User: A tyrosine on a beta strand of FcbC, a predicted thioesterase from Brachyspira, offers a binder its ring, its hydroxyl and its backbone. How does this 65-residue minibinder meet that site?

Target: MAHVNKTEIRVIYADTDQMGVVYHSNYLRYFEIGRTELLRELGISYKDMEEKYDIMLPVKEAFVDYKISIRYDDVIVVYTSVEKLKNVSLKLKYEIRSKEDEKILYSTGYTLHPFVNKKGQIVKPDEYLYNIMAKGK

Starting binder: GPPRLVDAKDIEVDGAKYRVEAFKTDEGFAVKVSGSREVAATDRLEDDILYVTVNGKKEVALNLN

Computed backbone of the complex, before any changes:
Amino acid sequence: MAHVNKTEIRVIYADTDQMGVVYHSNYLRYFEIGRTELLRELGISYKDMEEKYDIMLPVKEAFVDYKISIRYDDVIVVYTSVEKLKNVSLKLKYEIRSKEDEKILYSTGYTLHPFVNKKGQIVKPDEYLYNIMAKGK
Amino acid sequence: GPPRLVDAKDIEVDGAKYRVEAFKTDEGFAVKVSGSREVAATDRLEDDILYVTVNGKKEVALNLN
Repeated sequence: MAHVNKTEIRVIYADTDQMGVVYHSNYLRYFEIGRTELLRELGISYKDMEEKYDIMLPVKEAFVDYKISIRYDDVIVVYTSVEKLKNVSLKLKYEIRSKEDEKILYSTGYTLHPFVNKKGQIVKPDEYLYNIMAKGK
Repeated sequence: GPPRLVDAKDIEVDGAKYRVEAFKTDEGFAVKVSGSREVAATDRLEDDILYVTVNGKKEVALNLN
């Protein structure tokens, strides 16, 4: 069973338009917060992945399904999990739900990340790092 | 039902190719952006036209009708 990270975020005015509605661009930022926390929970920070293992996780593909508008002062929970781990890529799945009522599903989506070193080459990560991410499957 | 593809555009930003796809859903809409490089995208909806800005540099319009 896939491990699911749950990251709680309170929506602030900076995330919203004048009507208190979250700009759609912030959904990708919420996804980023979620995936960063998932990886840290599994055993590796983004910083260490880049600095110690020479692995970047660029976003090659992003999909966002906007179901219900998120508004100022909502408390949301980003559910992040590994959808697929391949030798040279990682696909992450996201759900954003209300903390107050988990039945309220604001958004779903995914991101696809090739493993890329600082030279721009697609590589398979070190076995230790790969096994950390594999704990999320 | 499942998301239904209603429009798509192929664009080039700084020499890299990207595809932007708009889907109609039961609850509203969904957006997929894919390409050969890192993708950062924002969007806004105005009168059933979805405006997507890729990497802060190029805006495309997709029709949700």

Expert: All structures and outcomes here are computed predictions, not laboratory measurements. The binder's third strand pairs with the target strand running from K60 to that tyrosine, Y66, through backbone hydrogen bonds from binder F29, V31, V33 and G35. The following loop lies against target P58 and V59, and the fourth strand reaches the target helix bearing H24 and S25.

User: What does E38W do in that binder loop?

Expert: Predicted affinity decreases sharply. The glutamate rests against target P58, and with tryptophan the binder has no reliable placement. The bulky ring may not fit this loop.

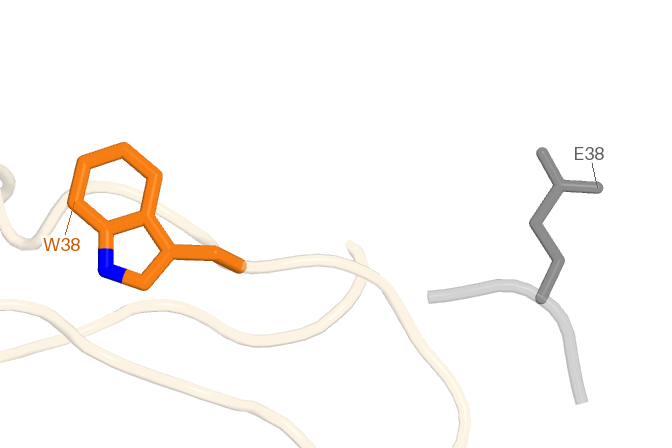
E38W is shown with the old binder overlaid on the new pose, the old side chain gray and the new orange; target residues, blue in close-ups, are too distant to appear. The close-ups each come from a single predicted structure, whose polar contacts are dashed; the text follows the consensus of the predictions, so the two can differ.

User: And V31Y/G35Q, in the third strand?

Expert: This candidate shows a large decrease in predicted affinity. Binder V31 and G35 pair with the backbone of target V64 and K60, and no convincing complex survives their replacement. Larger side chains could obstruct the pairing, though either substitution might be responsible.

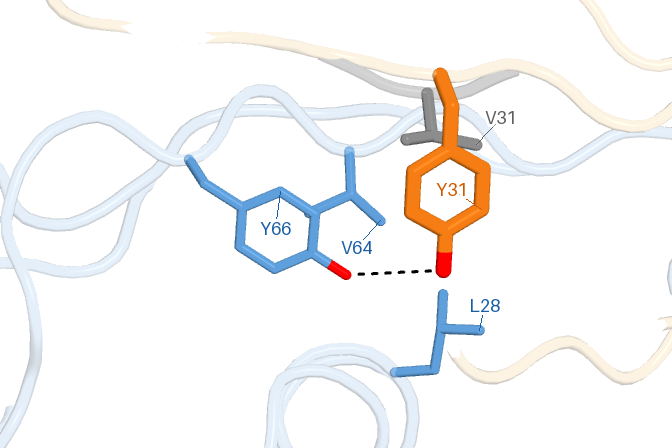
V31Y is shown with target L28, V64 and Y66.

User: What about A30R, on the same strand?

Expert: Predicted affinity decreases steeply. Alanine fits against target F63 and D65, while arginine leaves the docking uncertain. Its charge could complement D65, but there is probably too little room.

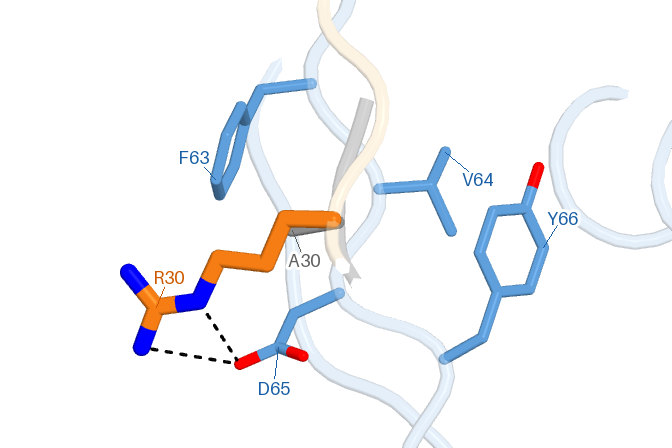
A30R appears with target F63, V64, D65 and Y66.

User: How does E38R fare?

Expert: It decreases predicted affinity, though less than tryptophan does. The glutamate's contact with target P58 again gives way to an unsettled pose, perhaps because the loop depends on its shape or negative charge.

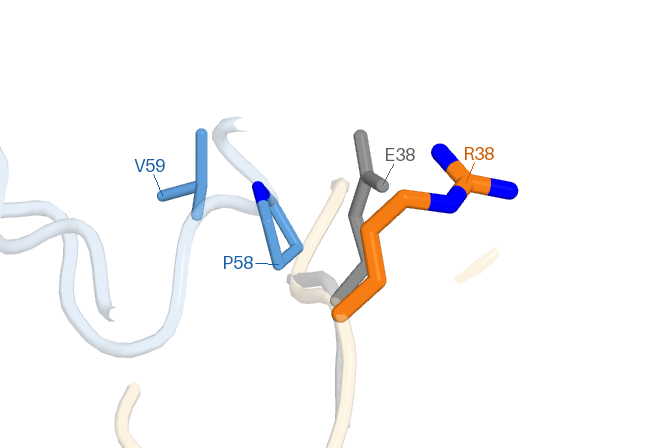
E38R is drawn with target P58 and V59.

User: What happens with E27R/D43H, in a loop and the fourth strand?

Expert: Predicted affinity is essentially unchanged, so the start remains the best design so far. Binder E27 forms a salt bridge with target K67 but sits near the like-charged D65; arginine only brushes K67. Binder D43 hydrogen-bonds to target H24 and Y66, whereas histidine lies against both and keeps the bond to Y66. Gains and losses may cancel.

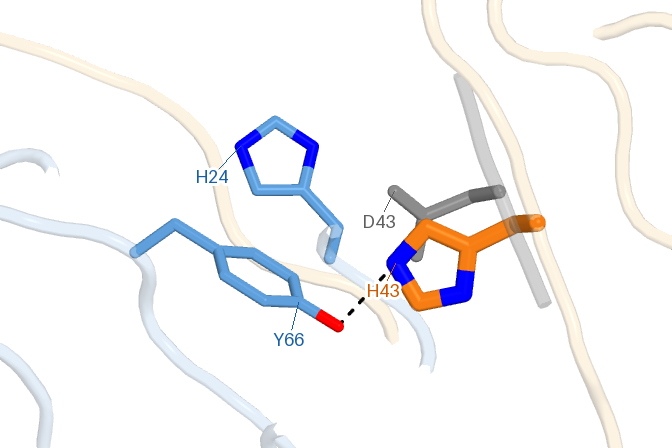
D43H is shown with target H24 and Y66.

User: And A30N?

Expert: A large decrease in predicted affinity follows. Alanine's fit against target F63 and D65 is replaced by no dependable arrangement. Since neutral asparagine suffers as arginine does, size looks a likelier cause than charge.

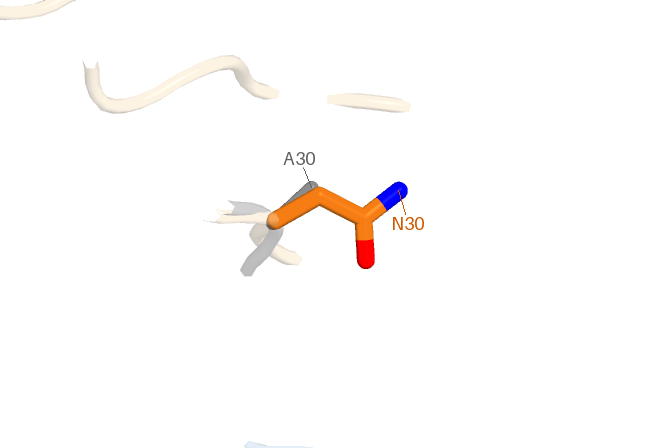
A30N is shown with the old binder overlaid on the new pose and no target residue in range.

User: What does the loop substitution R37Y do?

Expert: Predicted affinity decreases. Arginine only grazes target V59 and K60, yet tyrosine makes the binder's position doubtful. Such light contacts do not explain the loss.

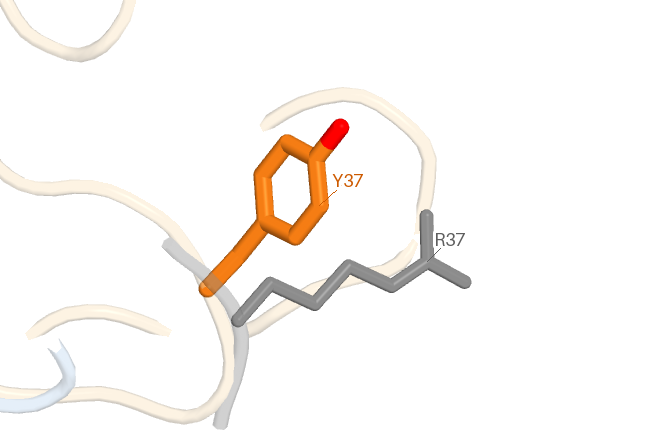
R37Y appears with no target residue near enough to draw.

User: How about S36E/A41F, in that loop and the fourth strand?

Expert: Predicted affinity increases greatly, making this the best design so far. Binder A41 scarcely reaches target S25 and L28, but phenylalanine settles against L28 and A62, plausibly burying nonpolar surface between helix and strand. Binder S36 has no lasting contact, and glutamate just skims target K60. Binder E27 also loses its unfavorable closeness to target D65. The ring seems the likelier contributor, but this candidate does not separate the substitutions, and both carry forward.

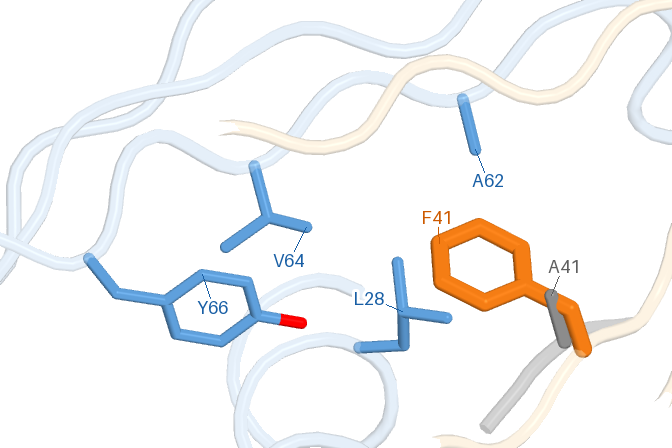
A41F is shown with target L28, A62, V64 and Y66.

User: On that background, what does V31Y/G35E do?

Expert: It greatly decreases predicted affinity. The original residues' backbone bonds to target V64 and K60 give way to an unreliable pose. This echoes V31Y/G35Q and suggests crowding, although the shared tyrosine is not tested alone.

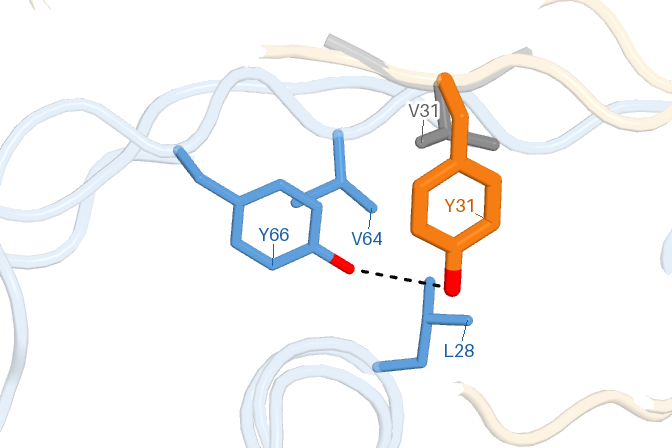
V31Y appears with target L28, V64 and Y66.

User: And E38H?

Expert: Predicted affinity decreases substantially. Unlike glutamate against target P58, histidine finds no stable partner, and binder G35 loses its backbone pairing with target K60. Taken with tryptophan and arginine, this suggests that glutamate helps hold the loop and the strand's end in position.

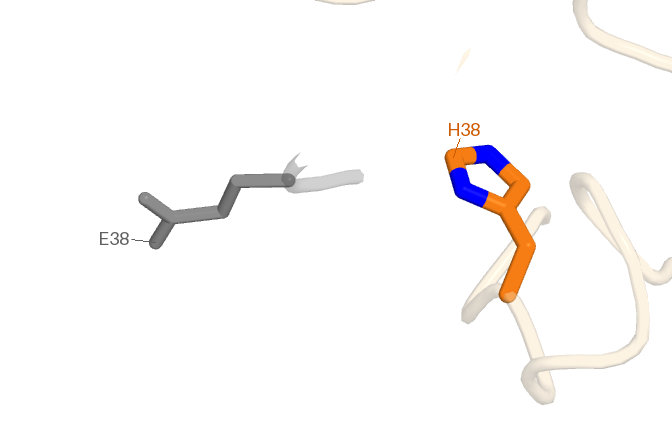
E38H is shown with the old binder superposed on the new pose and no target residue nearby.

User: What comes of F29M/S34N, in the third strand?

Expert: The pair brings a steep decrease in predicted affinity. Binder F29 lies against target H24 and Y66 and pairs with the Y66 backbone, while binder S34 touches target E61. Afterward the docking is unresolved. Losing aromatic packing is a plausible cause, but S34N may contribute.

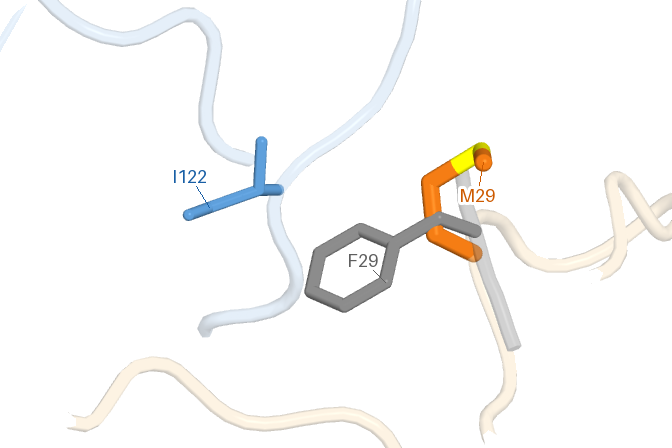
F29M is shown with target I122, the old binder overlaid on the new pose.

User: What about V13I, in the first strand?

Expert: Predicted affinity holds about level. Neither valine nor the slightly larger isoleucine keeps contact with the target, and the substitution is not retained.

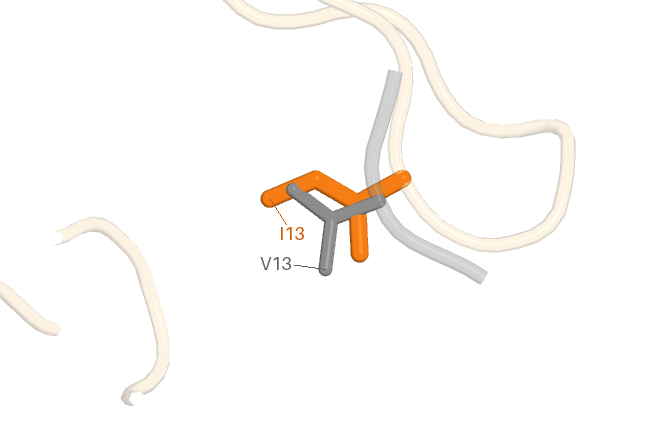
V13I appears with no target residue close enough to draw.

User: And R44M, in the fourth strand?

Expert: Here predicted affinity decreases sharply. Arginine makes only glancing contact with target H24, yet methionine leaves no trustworthy pose. The contacts do not account for this; the charge might matter within the binder itself.

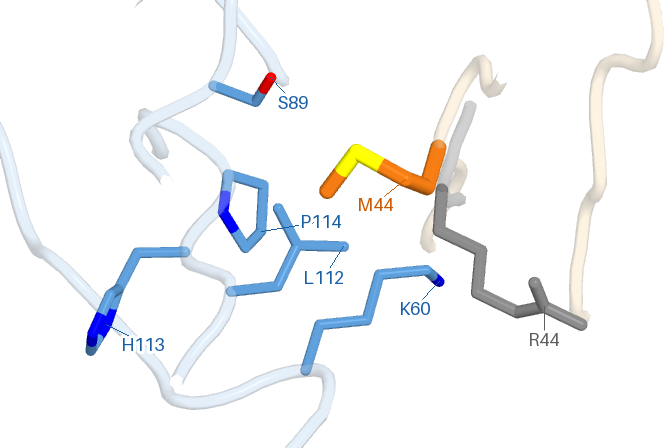
R44M is shown with target K60, S89, L112, H113 and P114, the old binder superposed on the new pose.

User: How does A30F/V31Q fare?

Expert: Predicted affinity decreases by a wide margin. Binder A30 nestles against target F63 and D65, and binder V31 pairs with target V64, but this candidate cannot be placed with confidence. That fits limited space at position 30, although glutamine may also suit the strand less well than valine.

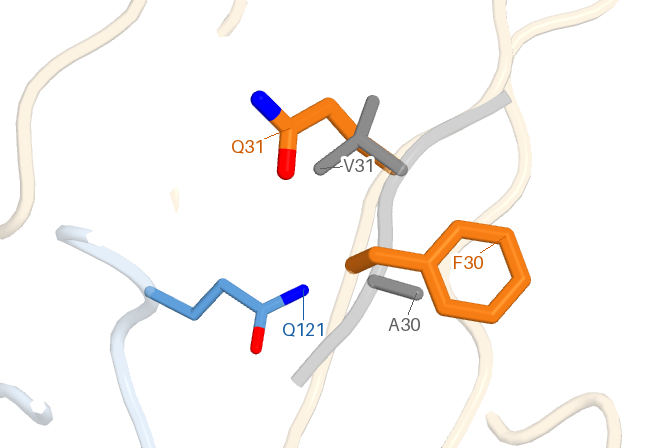
A30F/V31Q appears with target Q121, the old binder overlaid on the new pose.

User: What does T25H do, in the loop before the third strand?

Expert: It increases predicted affinity and joins S36E/A41F in the best design so far. Threonine hardly reaches target D65, whereas histidine hydrogen-bonds to it and rests against both D65 and K67, probably thanks to its longer, polar side chain. Elsewhere, binder T42 gains a hydrogen bond to the backbone of target S25.

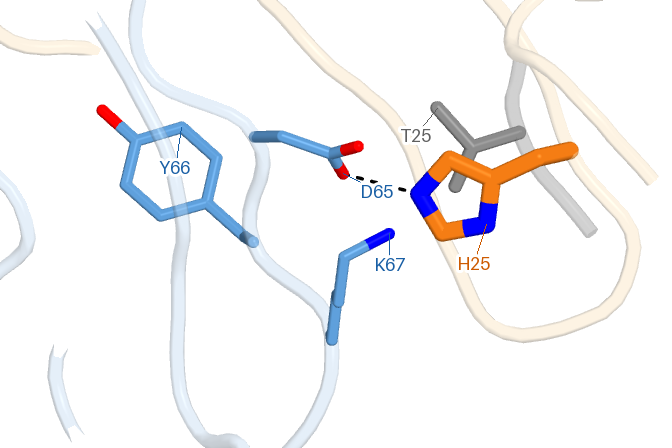
T25H is shown with target D65, Y66 and K67.

User: And F41D?

Expert: There is a large decrease in predicted affinity. The phenylalanine covers target L28, A62 and V64, and with aspartate no credible pose emerges. A short, charged group is costly to bury against nonpolar side chains, which supports a hydrophobic role for binder F41.

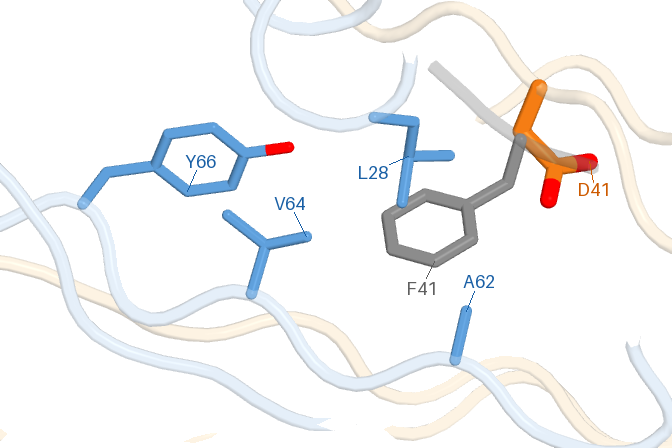
F41D is drawn with target L28, A62, V64 and Y66.

User: What about H25T/E46V, restoring the threonine and changing the fourth strand?

Expert: Predicted affinity increases, and both substitutions are kept. Histidine's hydrogen bond and packing give way to a faint touch on target D65, and neither residue at binder position 46 steadily contacts the target. Binder P3 now meets target F63, while binder E27 leans on target K67 and again approaches D65. Because the reversion undoes a favorable change, E46V is the likely source of the gain. Valine's preference for strands may help indirectly, but the contacts do not establish that.

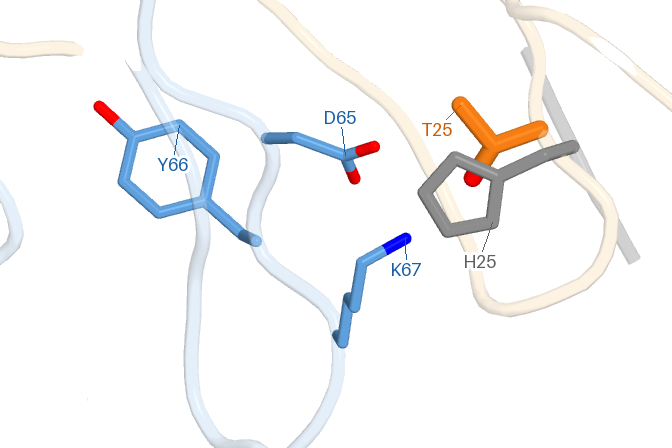
H25T is shown with target D65, Y66 and K67.

User: Which candidate is best overall?

Expert: That last one, which differs from the start by S36E/A41F/E46V. Its predicted affinity is far higher than the start's, and its interface is modelled with confidence.

Final binder: GPPRLVDAKDIEVDGAKYRVEAFKTDEGFAVKVSGEREVAFTDRLVDDILYVTVNGKKEVALNLN

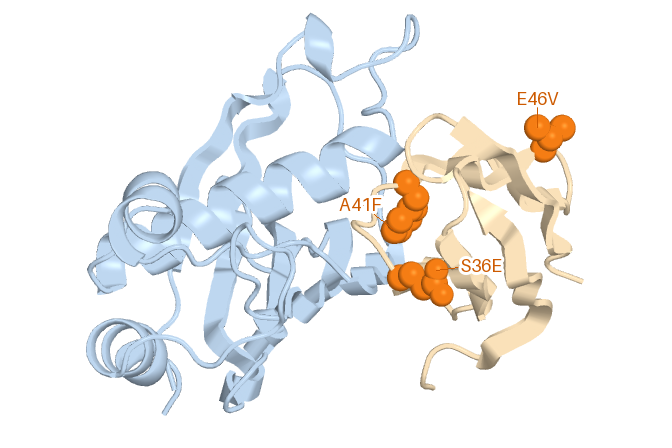
The final complex shows the target in pale blue and the binder in pale orange, with the side chains changed by S36E/A41F/E46V as orange spheres.

User: So what does this target want from a binder?

Expert: The predictions favor a strand that pairs with target K60 to Y66 through binder F29, V31, V33 and G35, extended by binder V39 against target V59. They favor a large hydrophobic side chain at binder position 41, over target L28, A62 and V64, a small one at binder 30, and glutamate at binder 38.

Around target H24 and Y66, the preferred design keeps an aromatic ring at binder 29 and a hydrogen-bonding group at 43. Binder F23 rests on target F63, while binder E27 and K32 form salt bridges with target K67 and E61. Away from the interface, valine is preferred to glutamate at binder 46.

On the binder, the predictions argue against enlarging A30, enlarging V31 and G35 together, putting aspartate at 41, or replacing E38. They also favor keeping R37 and R44, however lightly those arginines touch the target.